A nanobody against a PfpI-family intracellular protease

A cysteine, followed directly by a histidine, marks one edge of the site on this target, a PfpI-family intracellular protease from Pseudomonadota. Beside it lie a short strand and helices rich in nonpolar side chains. All structures and outcomes here are computed, with each effect judged by comparing predicted complexes and none measured.

Target sequence: MQAFDRAGKPIAAVCHGPQLLAAAGVLKGRTCSAYPACAPEVRLSGGHYADIGIDQAHVDGNLVTAPAWPAHPQWLAKFAEVLQQQ

Starting nanobody: QVQLQESGGGLVQAGGSLRLSCATSTHLSSNSNMAWFRQAPGKEREFVAVLRWRDGSTDYANSVKNRFTISRDNAKNTVYLQMNSLKPEDTAVYYCAAFKLLGEYILDIEDVNWGQGTQVTVSS

Modelled complex:
Amino acid sequence: MQAFDRAGKPIAAVCHGPQLLAAAGVLKGRTCSAYPACAPEVRLSGGHYADIGIDQAHVDGNLVTAPAWPAHPQWLAKFAEVLQQQ
Amino acid sequence: QVQLQESGGGLVQAGGSLRLSCATSTHLSSNSNMAWFRQAPGKEREFVAVLRWRDGSTDYANSVKNRFTISRDNAKNTVYLQMNSLKPEDTAVYYCAAFKLLGEYILDIEDVNWGQGTQVTVSS
């Protein structure tokens, strides 16, 4: 689980993916989107839930998150952008 | 260790078409995703299109929607990108990528297999 946040290496999570990141303890102090039902888990893990459109993605450093399937295009596009910052 | 080889790039005039191919070294599993990305000179690499191997479903970047089509040939382990109505803005190196989502929802950079890229140049 902590392998996901390896010294700033890019990682993207969509829908329930941030729930897995919350369980791994990597969301503390970070802002992310997720499937709306996962917002309490994001907050309980110390994260800040970004309430963005269903087709949008949010970037927080090396972490790219999105709420659902309609956001896949923007989610992958933002992931590609984060890759270049390495 | 999936190895990817792109082909089909070249020089084309605006309004023209090209078809890119991406051949894989092995059969892809049903939980694989195949995608095209591109990188223009001086710009960041950007998403173009993705195809999910399980059901053949696709998504596209807004800038190419209705002009580009991603497709596959399961028998040849090959993914295609048909690019129509090309514009100078489409000039880039096009990369094929293969990846699986961890737990269906997480993409880690170390899980992405990239091709070497193929140059597409669209002249006005």

Numbering runs sequentially along each chain and follows no antibody scheme. In the starting model, the binder's CDR3 runs along the target's strand, with Tyr105, Leu107 and Ile109 making backbone hydrogen bonds to the target's Val14, Ala12 and Pro10. CDR2 and the framework cover the target's helical face. Each mutant is built on the working design, the best so far.

The binder bearing D59I+L101F+Y105L+E110Y is predicted to underperform the starting design. The model cannot place it reliably, so its new contacts are unknown. In CDR3, Tyr105 had covered the target's Val14 through Gly17, Leu101 had grazed the target's Trp75, and Glu110 had formed salt bridges with the target's Arg6 and Lys9. CDR2's Asp59 had rested on the target's Pro73. No single change can be blamed.

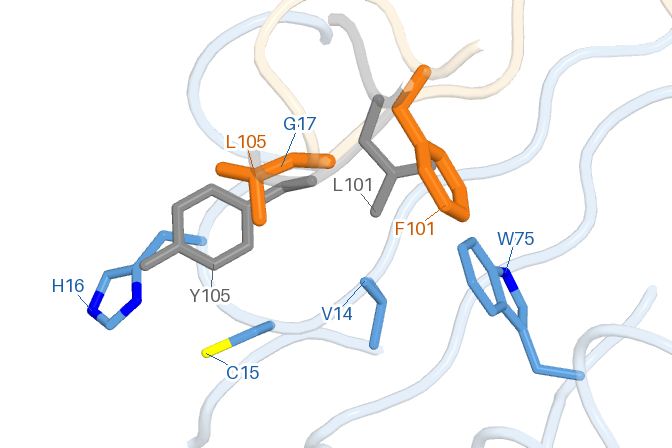
Y105L and L101F near the target's Val14 to Gly17 and Trp75, with old side chains gray, new ones orange and target residues blue. In every panel, a dashed line is a polar contact in that particular model; the description keeps to bonds found in a majority of the models.

From what the model says, D59E+D108N likely diminishes binding. Again no dependable complex emerges. Glutamate lengthens the side chain next to the target's Pro73, while asparagine removes the charge that paired the binder's Asp108 with the target's Arg6. Either could matter.

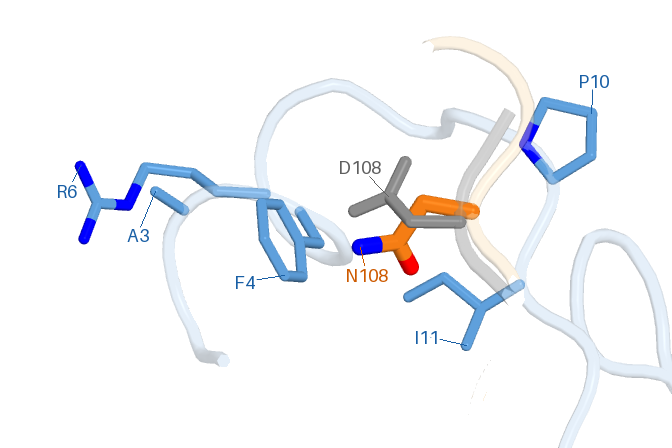
D108N beside the target's Phe4, Arg6, Pro10 and Ile11.

With R52K+S57D+Y105H+I109T, the predicted association seems to deteriorate, and the binder's position becomes uncertain. In CDR2, Arg52 had leaned on the target's Trp69, with Ser57 at its fringe. Histidine offers a smaller ring than Tyr105, and threonine is more polar than Ile109, which had met the target's Pro10, Phe79 and Leu83. Lost nonpolar contact is one possible cause.

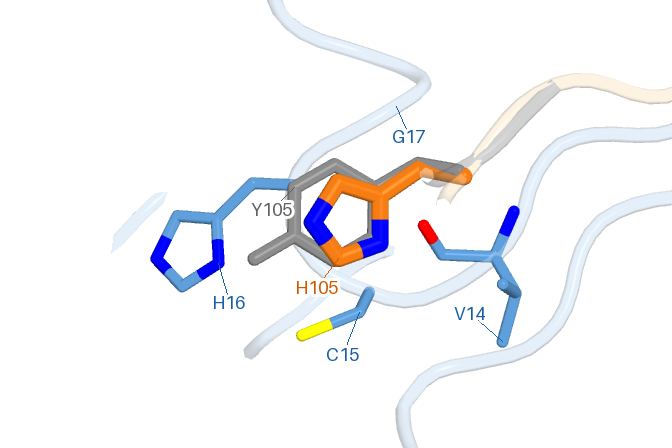
Y105H beside the target's Val14, Cys15, His16 and Gly17.

Owing to V50T+Y105R, the modelled complex weakens and has no settled arrangement. Threonine puts a hydroxyl where CDR2's Val50 had touched the target's Leu76, and arginine replaces the ring of Tyr105 with a flexible, charged chain. Both may suit these uncharged surfaces poorly.

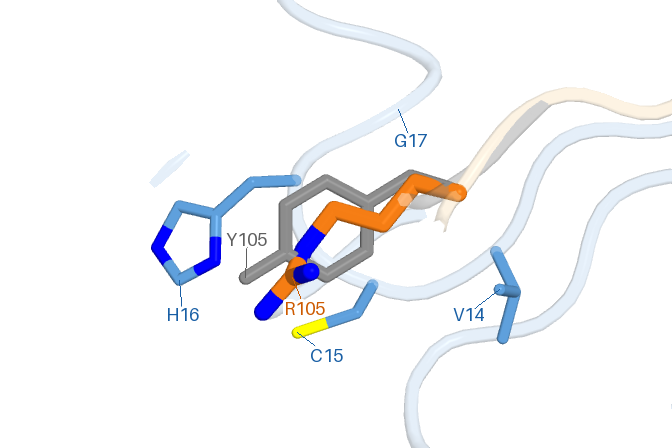
Y105R with the target's Val14 through Gly17.

The R52S+Y105R mutant also falls behind the working design in the prediction, with no trustworthy placement. Serine is probably too short to reach the target's Trp69 as Arg52 did. The recurrence of Y105R casts suspicion on it without isolating it.

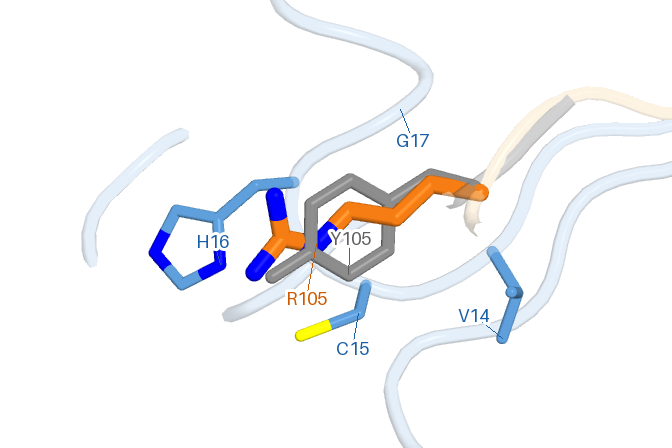
Y105R next to the target's Cys15, His16 and Gly17.

According to the model, L107M+D108V likely has little effect on binding. The binder's Met107 keeps the backbone bond to the target's Ala12 and the contact with Phe79, but leaves Trp75. Val108 trades the salt bridge to the target's Arg6 for contact with Phe4, so that bridge appears replaceable. The starting design stays in place.

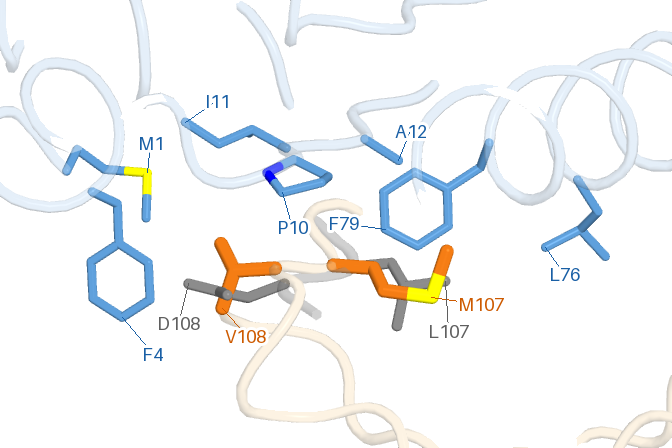
L107M and D108V among the target's Phe4, Ile11, Ala12 and Phe79.

With Y105D+I109V, the computed association seems to worsen, and the model finds no convincing fit. Aspartate puts a short, charged group where the binder's tyrosine had spread over the target's Cys15 and His16. Valine trims the side chain that had reached the target's Phe79 and Leu83.

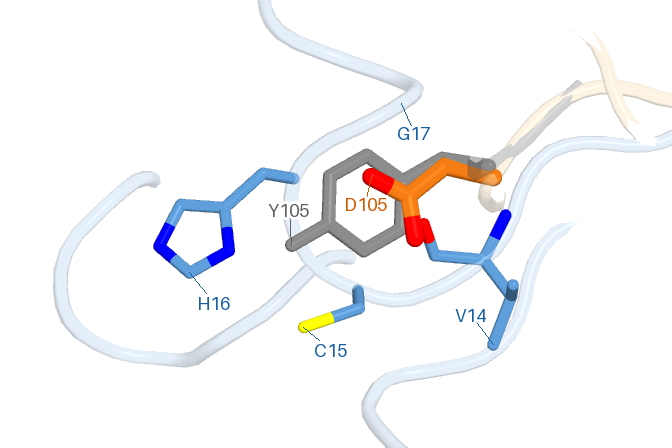
Y105D beside the target's Val14 through Gly17.

Owing to D59S+Y105R+I106E+E110D, the predicted complex weakens and its geometry is unresolved. The binder's Ile106 had sat among the target's Phe4, Ile11, Leu20 and Leu21, where burying a carboxylate would be costly. The mutant also loses the Tyr105 ring and shortens the binder side chains facing the target's Pro73, Arg6 and Lys9.

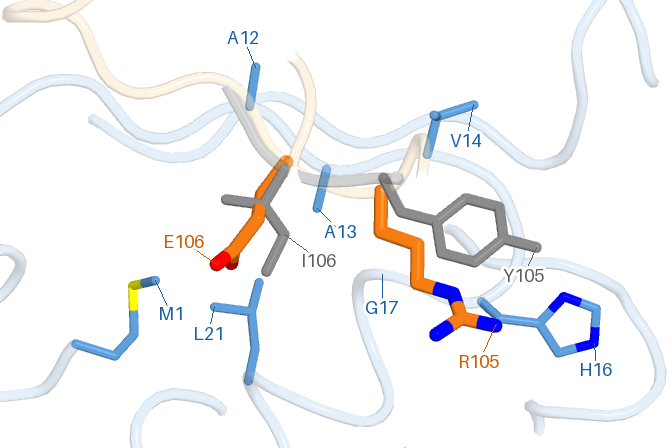
Y105R and I106E near the target's Ala13, Val14, His16, Gly17 and Leu21.

The binder bearing D59L+I106W is expected to underperform the working design, and it too cannot be docked with confidence. Tryptophan may be too bulky for the hollow that held Ile106, though leucine also removes the binder's charge beside the target's Pro73.

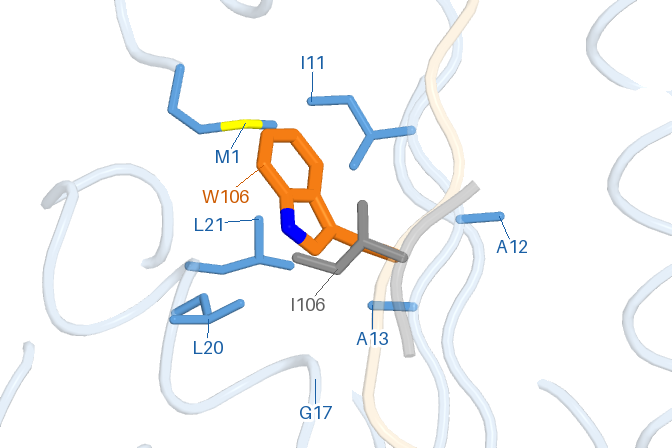
I106W among the target's Ile11, Ala13, Gly17, Leu20 and Leu21.

From what the model says, N33L+D108M likely enhances binding greatly. CDR1's Asn33 had no stable contact, whereas Leu33 lies against the target's His72 and Leu76. Met108 gives up the salt bridge to the target's Arg6 and meets Met1 and Phe4. The binder's Phe99 and Val112 also settle onto the target's Leu76 and Leu83, although Ile106 loses some contact. Added nonpolar coverage plausibly explains the gain, and this mutant becomes the working design.

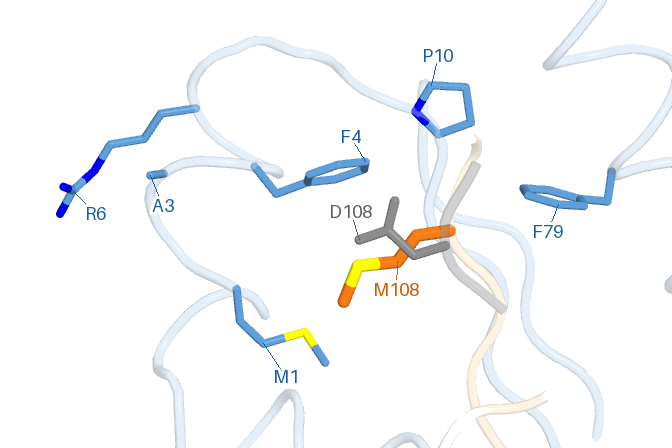
D108M near the target's Met1, Phe4 and Arg6.

With L33I+L107M, the predicted association seems to deteriorate sharply. The binder's Ile33 only brushes the target's His72 and Leu76, while Met107 keeps the leucine's contacts and adds the target's Leu76. Since L107M was tolerated alongside D108V, position 33 is the likelier cause. Isoleucine branches closer to the backbone and may fill that space poorly.

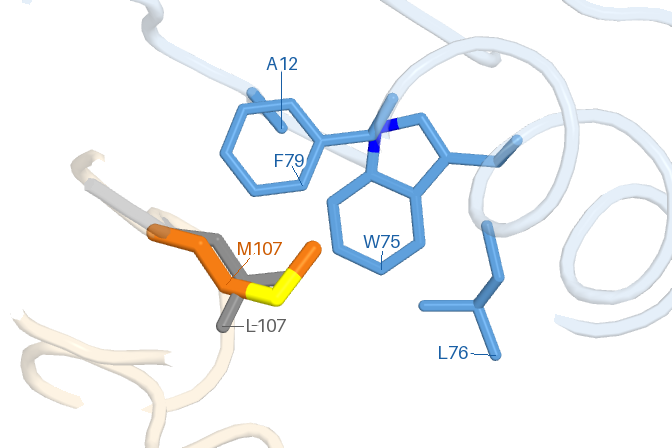
L107M beside the target's Ala12, Trp75, Leu76 and Phe79.

Owing to F99Y+L101W, the modelled complex weakens considerably. In CDR3, Tyr99 meets the target's Leu76 and Phe79 as phenylalanine did, and Trp101 extends from the target's Trp75 to Trp69. However, the binder's Leu33 loses the target's His72, and Phe37 loses the target's Ala77. Crowding is possible, but the contacts hardly explain so large a drop.

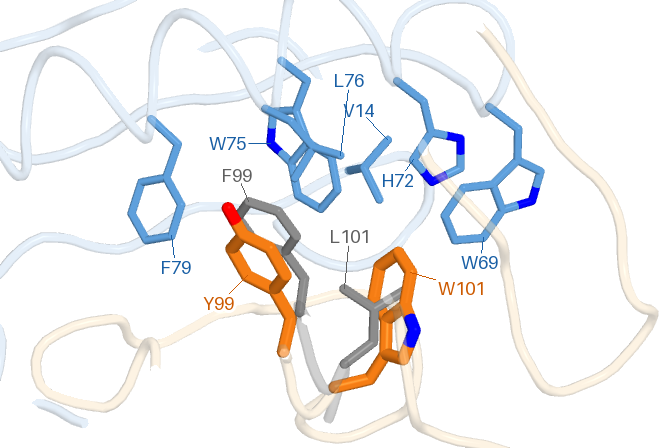
F99Y and L101W near the target's Trp69, Trp75, Leu76 and Phe79.

The binder bearing V50F+I106F is predicted to outperform the working design. Val50 had reached only the target's Leu76, while Phe50 also covers His72 and Pro73. The binder's Phe106 stays by the target's Ala13 and Gly17 and reaches Leu20 and Leu21, which Ile106 no longer touched. Both rings appear to fill available space, so the credit cannot be divided. Both are carried forward.

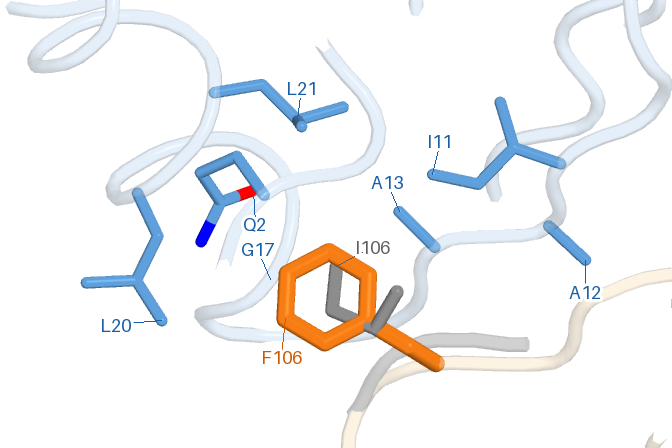
I106F among the target's Ala13, Gly17, Leu20 and Leu21.

The model suggests that S57R+M108K+I109E+D111N enhances binding. The binder's Met108 had become only loosely engaged, whereas Lys108 lies along the target's Ile11, which Phe106 now touches too. Glu109 retains the isoleucine's contact with the target's Leu83. Long polar side chains can offer their carbon stems while leaving their charges in water, which may apply here. Binder positions 57 and 111 make no lasting contact before or after, and the contacts explain the gain only partly. This mutant is the new working design.

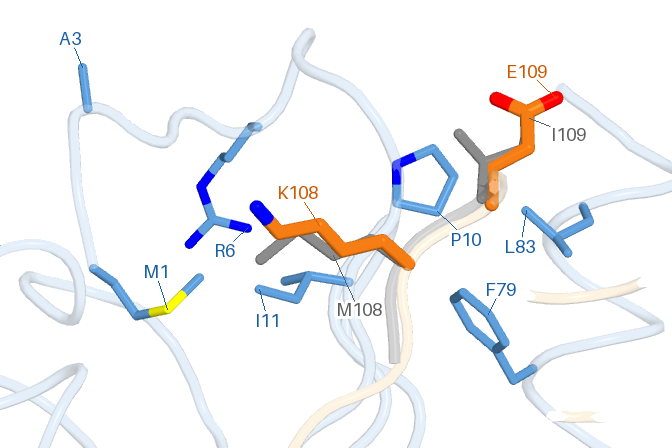
M108K and I109E near the target's Pro10, Ile11, Phe79 and Leu83.

With F106H+L107F, the computed association seems to decline. The binder's Phe106 had touched the target's Met1, Ile11, Ala13, Gly17, Leu20 and Leu21, and His106 keeps only Ala13. Phe107 preserves the backbone bond and contacts of leucine and adds the target's Leu76. The smaller, polar ring at 106 is therefore the more probable cause.

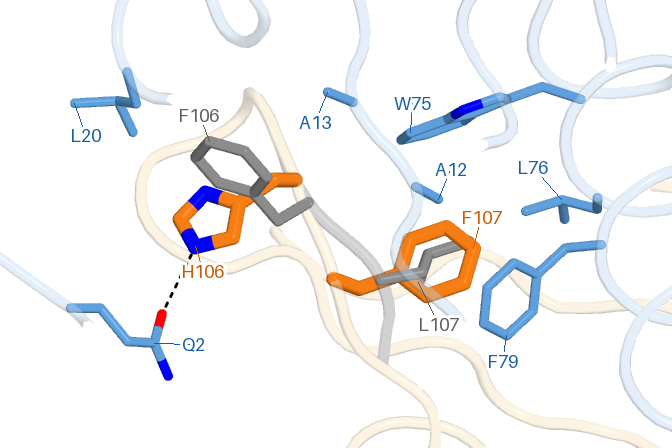
F106H and L107F near the target's Ala13, Leu20, Trp75 and Phe79.

Owing to L33A+F50V, the predicted complex weakens greatly. The binder's Ala33 scarcely reaches the target's Leu76, and Val50 keeps Pro73 and Leu76, but neither covers His72 as the larger side chains did. CDR2's Arg54 also leaves the target's Trp69. Shrinking both side chains probably leaves a gap over this helix.

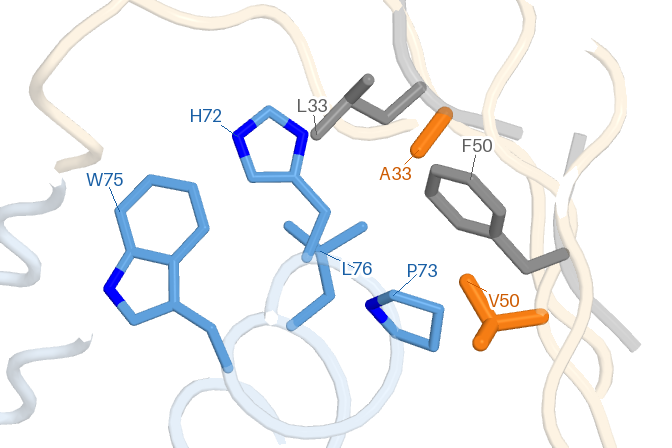
F50V and L33A facing the target's His72, Pro73 and Leu76.

The R54E+D59L+F106L+K108V mutant is predicted to fall far short of the working design. The binder's Leu106 leaves the hollow and takes up the backbone bond to the target's Ala12 and the contacts with Trp75 and Phe79. That had been Leu107's role, suggesting that CDR3 slips along the strand. Val108 meets the target's Phe4 instead of Ile11. In CDR2, Leu59 spreads from the target's Pro73 to Trp69 and Pro70, but Glu54 loses the arginine's contact with Trp69, and Arg52 loses its hydrogen bond to that residue's backbone.

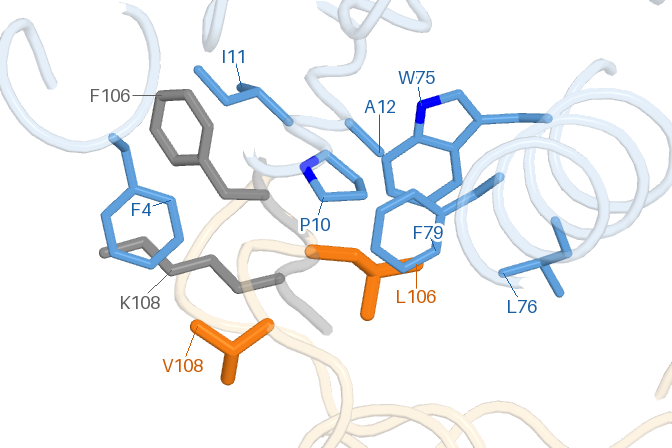
F106L and K108V near the target's Phe4, Ala12, Trp75 and Phe79.

From what the model says, L33V+F99S likely diminishes binding substantially. The binder's Leu33 and Phe99 had both pressed against the target's Leu76, which valine and serine only skim. Position 33 also loses the target's His72, and Arg52 again loses its bond to the target's Trp69. Both replacements seem too short to cover the helix.

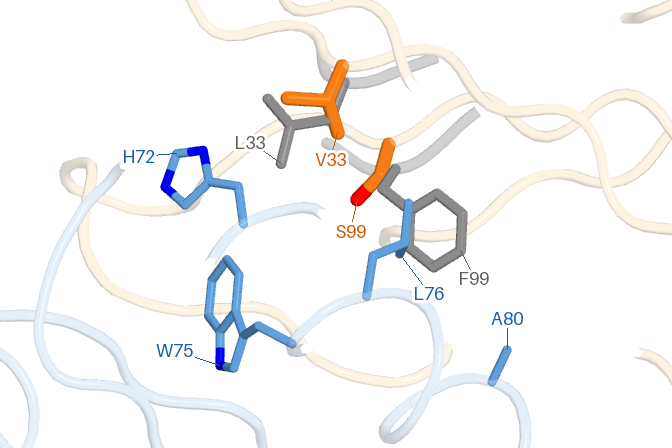
L33V and F99S facing the target's His72, Trp75 and Leu76.

The best design overall carries N33L+V50F+S57R+I106F+D108K+I109E+D111N. Its interface is modelled with confidence, and it is predicted to bind far better than the start.

Final sequence: QVQLQESGGGLVQAGGSLRLSCATSTHLSSNSLMAWFRQAPGKEREFVAFLRWRDGRTDYANSVKNRFTISRDNAKNTVYLQMNSLKPEDTAVYYCAAFKLLGEYFLKEENVNWGQGTQVTVSS

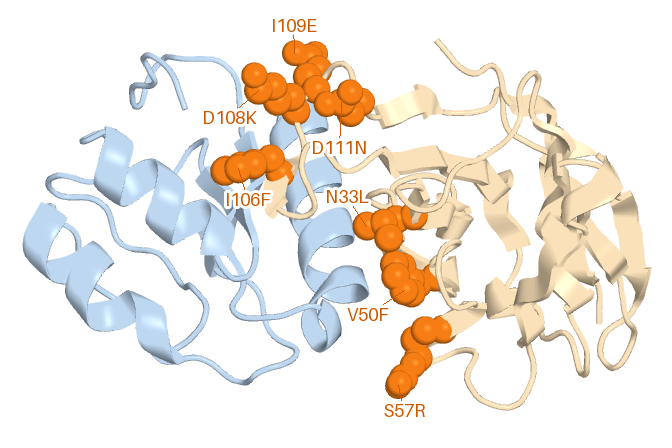
The whole final complex, with the target pale blue, the binder pale orange and side chains that differ from the start as orange spheres.

The predictions favor broad nonpolar coverage of the target's His72, Pro73 and Leu76, supplied by leucine at binder position 33 and phenylalanines at 47, 50 and 99. Arginines at binder positions 52 and 54 engage the target's Trp69. Along the strand, the favored CDR3 keeps backbone bonds to the target's Val14 and Ala12. It places Tyr105 over the target's Cys15 and His16, Phe106 in the hollow by the target's Leu20 and Leu21, and Leu107 against the target's Trp75 and Phe79. Binder positions 108 and 109 accept long, charged side chains, and the starting salt bridge to the target's Arg6 appears dispensable.

The predictions disfavor short or beta-branched residues at binder position 33, polar residues or tryptophan at 106, extra bulk at 99 and 101 together, and replacing Tyr105. Every mutant combines several changes, so these preferences remain inferences.